Q: The target is a DUF4148 domain-containing protein from Oxalobacteraceae: MFTMSRKLASIAILTGLAALSIQSSYARDTDFAKDHPRRAEVIQREKHQKATNAKDAKNGSLTQAQAHQLNKEDNSIRREERADAAAGGGRITKSEQKQLNQQENAVNAQRSADIQSNKAGIATGK

The starting minibinder is: MTEPERQLDAQLEALARDEENREAVERIRELARRGLPVLARLALRALSDGRVSPEDRERIRELLQGFLRGELSAERTHDGLREIRRARRAAEAR

A: The structures here are modeled, so every binding effect is a prediction, not a measurement.

Q: Is the first round, V38I with E75R on the binder, a gain, a loss or neutral for binding?

A: A large predicted loss. V38 nestles against target E73, I77 and Q103, while E75 has no steady partner. The variant finds no reliable pose, so neither edit can be singled out.

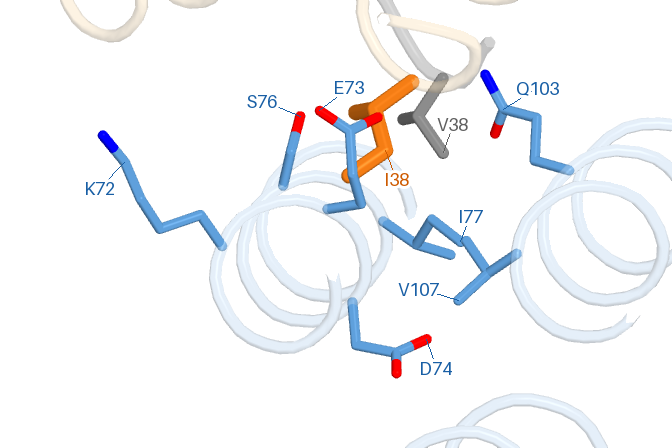
V38I is overlaid on the earlier pose near target E73, I77 and Q103, with the old side chain gray, the new orange and the target blue. The close-ups each come from a single predicted structure, whose polar contacts are dashed; some don't hold up in repeat predictions, and the text doesn't count them.

Q: Do L39V and R45A hold the target more firmly than the starting design does?

A: No, far less firmly in the prediction, with no convincing placement. L39 only grazes target E73, but R45 forms salt bridges with target E80 and D84. Alanine cannot, which may contribute.

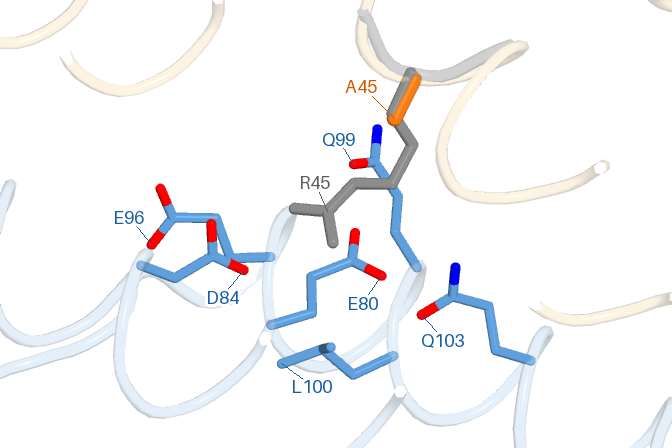
R45A is overlaid on the earlier pose near target E80, D84 and Q99.

Q: Characterise the binding outcome of L36G with R89Q.

A: Predicted binding is greatly impaired, and the pose is uncertain. L36 hardly meets the target, whereas R89 pairs with target D84 and E96. Glutamine removes that charge, and glycine may loosen the binder's loop.

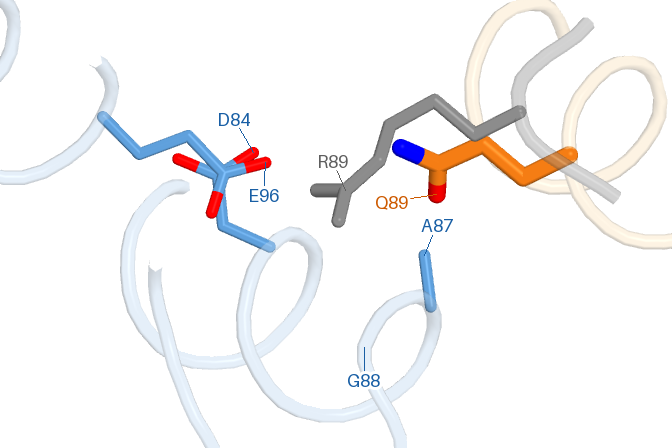
R89Q is overlaid on the earlier pose near target D84 and E96.

Q: Do L36H, R45Y and R82H make a weaker binder?

A: No, a much stronger one is predicted, and it becomes the best design so far. Y45 gives up arginine's salt bridges, lies against target Q99 and Q103, and hydrogen-bonds to target Q102 and the Q99 backbone. R82 sits near target R79, so H82 plausibly relieves repulsion while moving its hydrogen bond from target S76 to D84. Binder D79 also gains a salt bridge to target R79, and H36 stays peripheral. No single edit can take the credit.

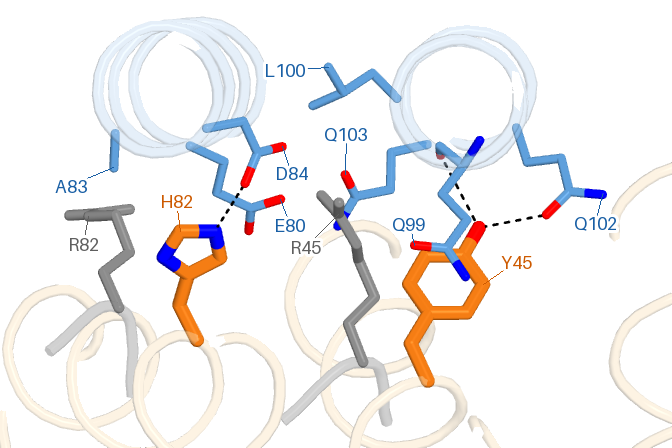
R45Y and R82H appear with target D84, Q99, Q102 and Q103.

Q: Determine whether binding rises after P4T, H36E and V38S.

A: No, it is predicted to fall sharply, with no dependable pose. P4 rests on target N105, A106 and A109, and V38 on target I77. The replacements may weaken that packing, while E36 could repel target E73.

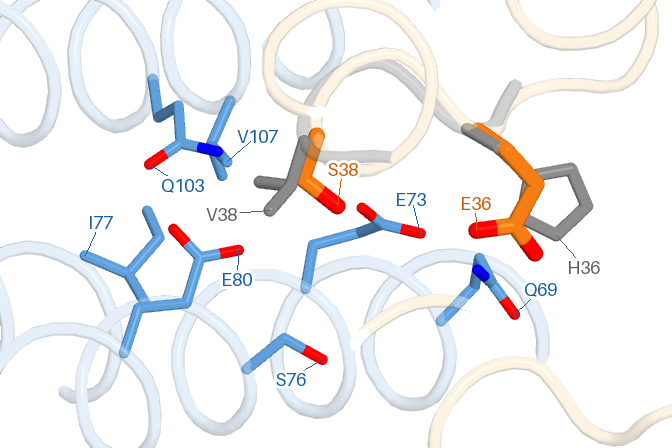
V38S and H36E are overlaid on the earlier pose near target Q69, E73 and I77.

Q: Label P4M with R41Y as gain, loss or neutral.

A: A predicted loss. M4 keeps target A106 and A109 but loses N105, and binder V38 loses its backbone hydrogen bond to target E73. Y41 adds target Q102 and A106 to arginine's Q103 contact, apparently without compensating.

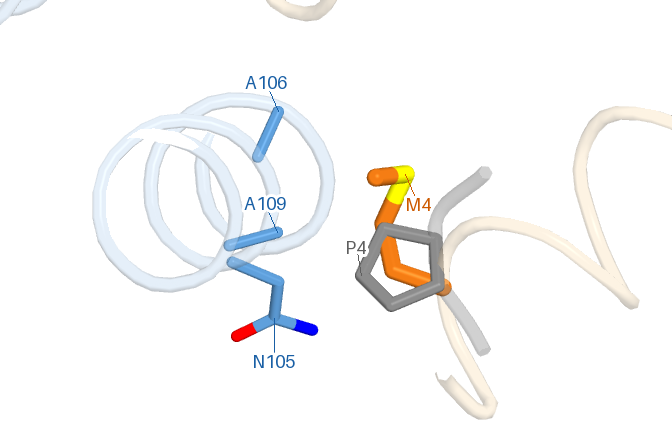
P4M appears with target N105, A106 and A109.

Q: Do P37S and L42N hold the target more firmly than the best design so far?

A: Yes, more firmly by prediction, and both carry forward. S37 keeps proline's contact with target A106 and adds hydrogen bonds to target Q110 and, through backbone, E73. N42 only brushes target E80, where leucine packs. Polar side chains may suit this polar surface better.

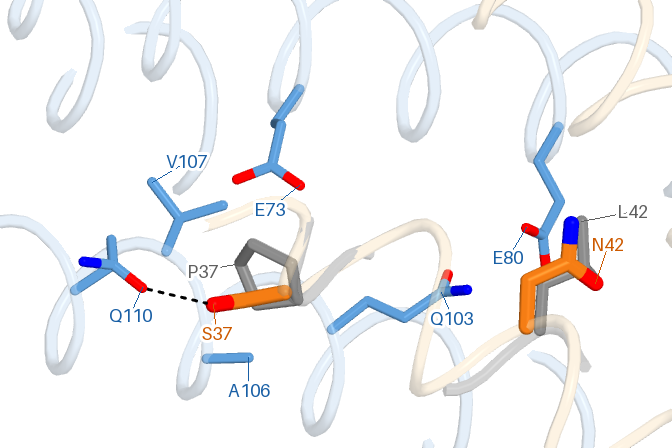
P37S and L42N appear with target E73, E80, A106 and Q110.

Q: Characterise the outcome of N in place of V at binder position 38, V38N, together with R41H.

A: Predicted binding improves, making this the best design so far. N38 keeps valine's packing against target E73 and I77, reaches V107, and hydrogen-bonds to E73 and Q103. Its compact amide seems to combine fit with polar pairing. The contact at binder position 41 shifts from target Q103 to A106, which may also help.

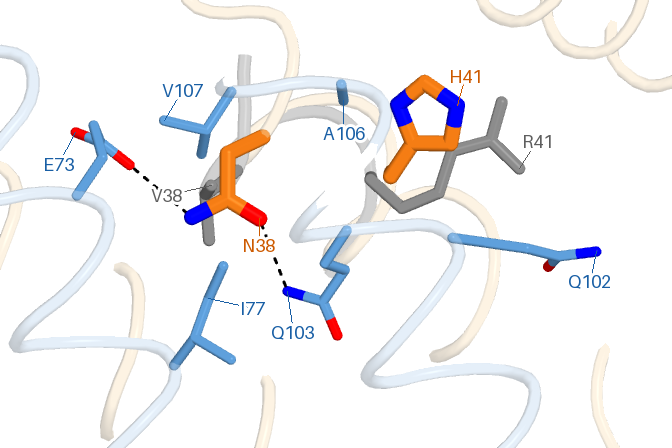
V38N and R41H appear with target E73, I77, Q103 and A106.

Q: Do N42R and Y45K weaken the binder?

A: Yes, it is predicted to be far weaker, with no trustworthy pose. By this round N42 hydrogen-bonds to target E80, and Y45 lies against target Q99 and Q103. Two flexible, positive side chains may not reproduce that fit, despite the nearby acids.

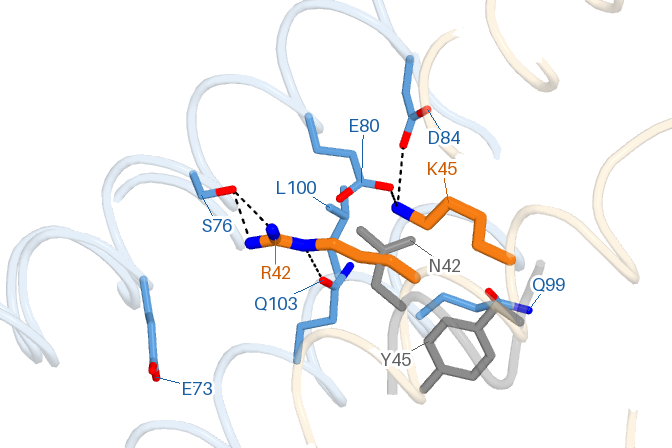
Y45K and N42R appear with target E80, Q99 and Q103.

Q: Does binding rise after N38F and E75Y?

A: No, predicted binding falls steeply. F38 packs broadly but cannot make asparagine's hydrogen bonds to target E73 and Q103. Y75 rests on target R79, as glutamate does. Binder Y45 loses its bond to target Q102, suggesting that the added bulk shifts the interface.

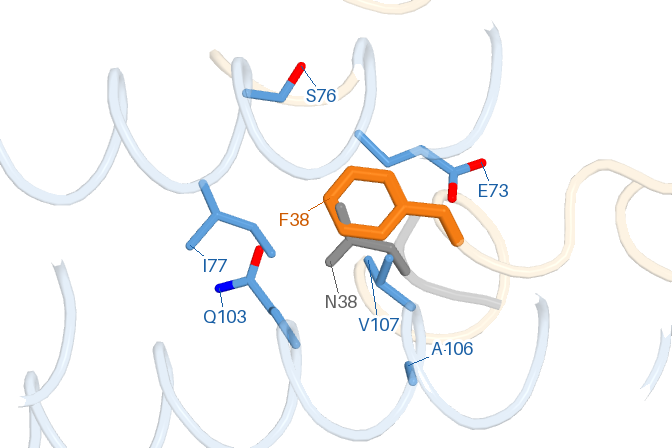
N38F appears with target E73, I77, Q103 and V107.

Q: Is H78F with H82Q a gain, a loss or neutral?

A: A computed loss. H78 and H82 hydrogen-bond to target E73 and D84 respectively. F78 instead leans on target R79 and E80, and Q82 scarcely reaches that glutamate. Losing both bonds is a plausible cause.

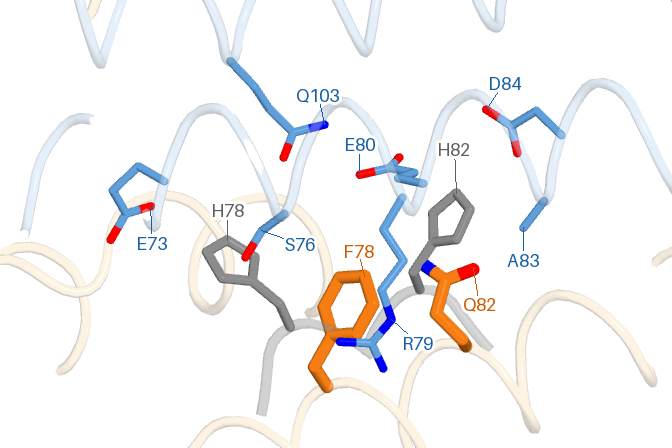
H78F and H82Q appear with target E73, R79, E80 and D84.

Q: Is the target held more firmly with Y45E, E75S and H78R?

A: No, far less firmly in the model, and the placement is unresolved. The edits remove the ring beside target Q99 and Q103, the acid beside target R79 and the histidine bonded to target E73. Any of these could matter.

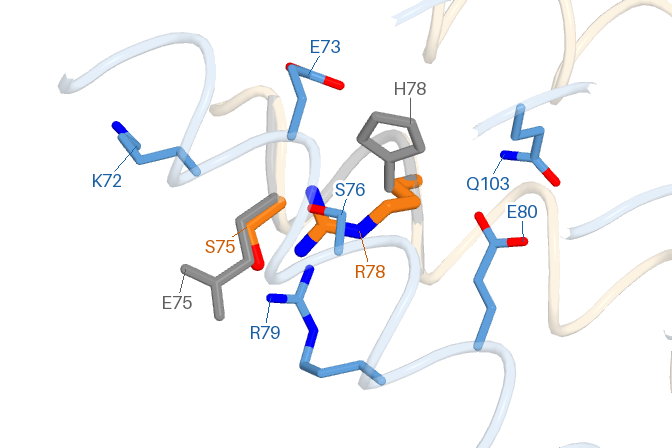
H78R and E75S are overlaid on the earlier pose near target E73, S76 and R79.

Q: How would you characterise D49Q with E75G?

A: Predicted binding is severely impaired, with no reliable pose. D49 hydrogen-bonds to target Q99, and E75 lies against target R79. The longer glutamine may misalign that bond, while glycine removes a side chain and may destabilise its helix.

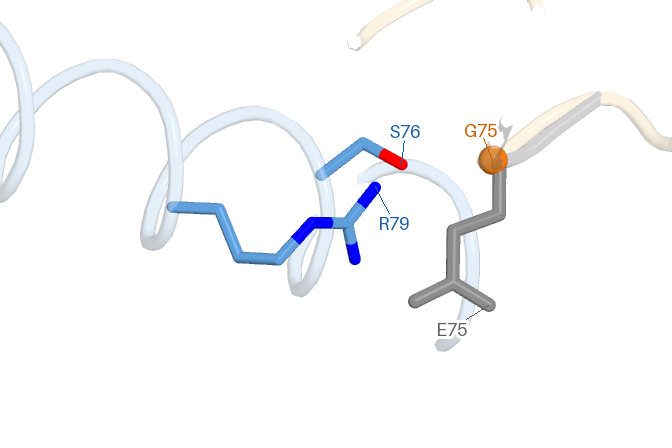
E75G is overlaid on the earlier pose near target S76 and R79.

Q: Do L39V and R89L make a weaker binder?

A: Yes, a far weaker one is expected, and no clear pose emerges. L39 only skims target E73, whereas R89 forms salt bridges with target D84 and E96 that leucine cannot. That suggests the charge matters, though L39V is never tried alone.

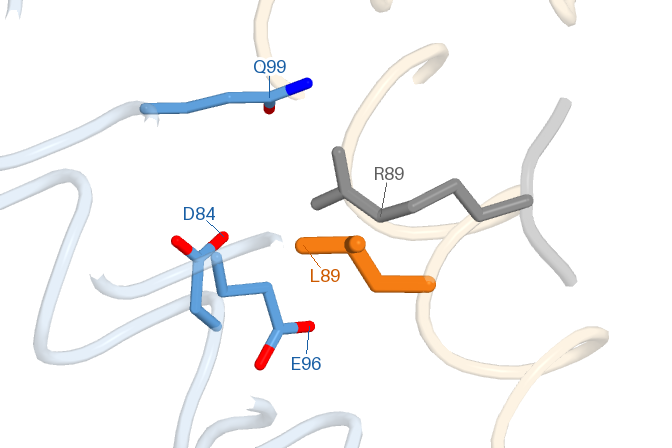
R89L appears with target D84, E96 and Q99.

Q: Determine whether binding rises after N38D and R86S.

A: No, computed binding drops sharply, leaving the pose in doubt. Aspartate puts a negative charge where N38 bonds to target E73, probably causing repulsion. Serine may also be too short to replace R86 against target A83.

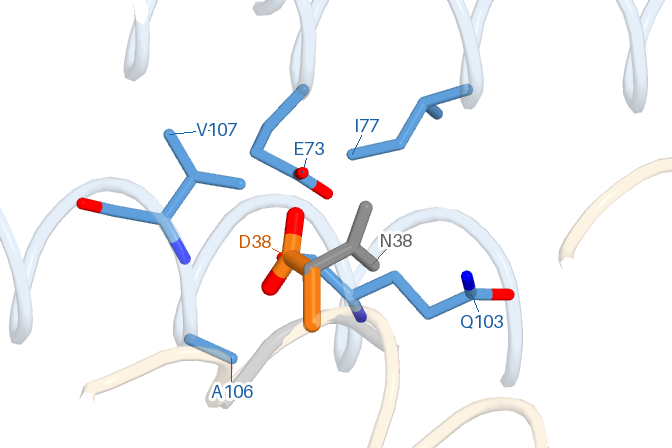
N38D is overlaid on the earlier pose near target E73, I77 and Q103.

Q: Gain, loss or neutral for L39H, H41Q and E75A?

A: A large predicted loss. L39 is marginal to the interface, H41 touches target A106, and E75 touches target R79. The variant has no credible pose, and these modest contacts do not explain so large a drop.

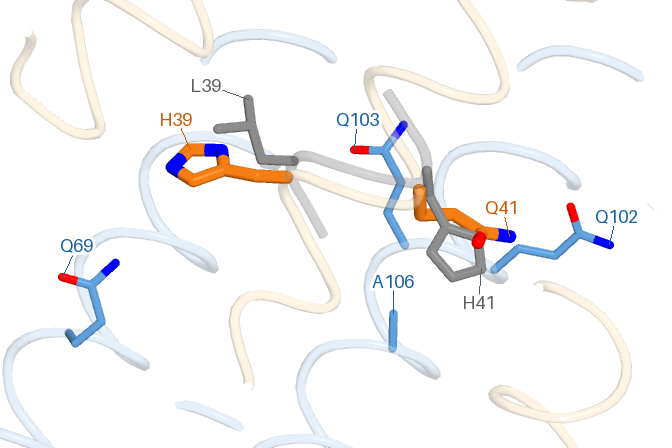
H41Q and L39H appear with target Q69, Q103 and A106.

Q: Do E75I, D79E and R89F leave the target more firmly bound?

A: No, much less firmly by prediction, with no settled pose. Binder E75 and D79 both meet target R79, the latter through a salt bridge that a longer acid might disturb. Phenylalanine cannot replace the salt bridges from R89 to target D84 and E96.

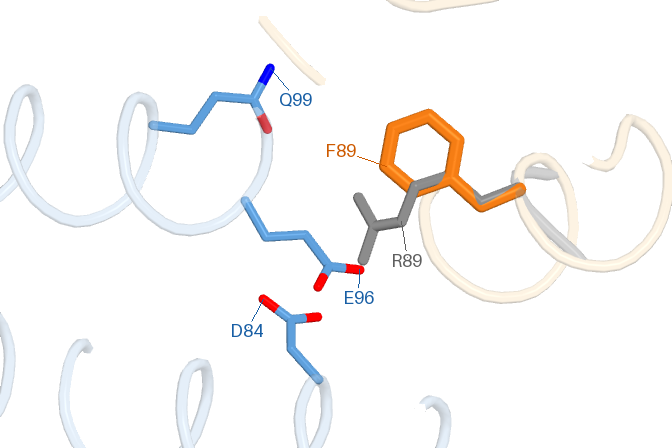
R89F is overlaid on the earlier pose near target D84 and E96.

Q: Which design is best overall?

A: The one from round eight, carrying L36H, P37S, V38N, R41H, L42N, R45Y and R82H. It is predicted to bind far better than the start, with a confidently modeled interface: MTEPERQLDAQLEALARDEENREAVERIRELARRGHSNLAHNALYALSDGRVSPEDRERIRELLQGFLRGELSAERTHDGLHEIRRARRAAEAR

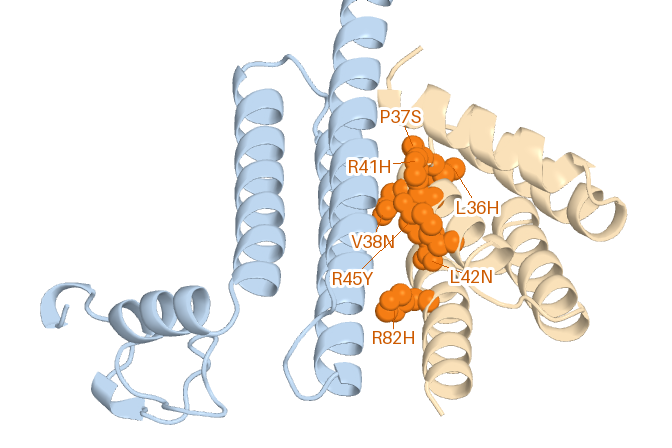
The whole final complex shows the target in pale blue, the binder in pale orange and the changed side chains as orange spheres.

Q: What does this target want from a binder?

A: The predictions favor two mostly polar helical faces. On one, binder position 38 suits a compact neutral amide beside target E73 and Q103, position 42 an amide for target E80, and position 45 a tyrosine against target Q99, Q102 and Q103.

On the other, they favor histidines at 78 and 82 for target E73 and D84, acids at 75 and 79 beside target R79, and arginines at 85 and 89 for target E80, D84 and E96. Outside these helices, binder P4 rests against target N105, A106 and A109, and binder D49 bonds to target Q99.

They disfavor bulk or negative charge at 38, losing the ring at 45, replacing the histidine pair, and removing the charge at 89. Because the edits always come in groups, each preference remains an inference.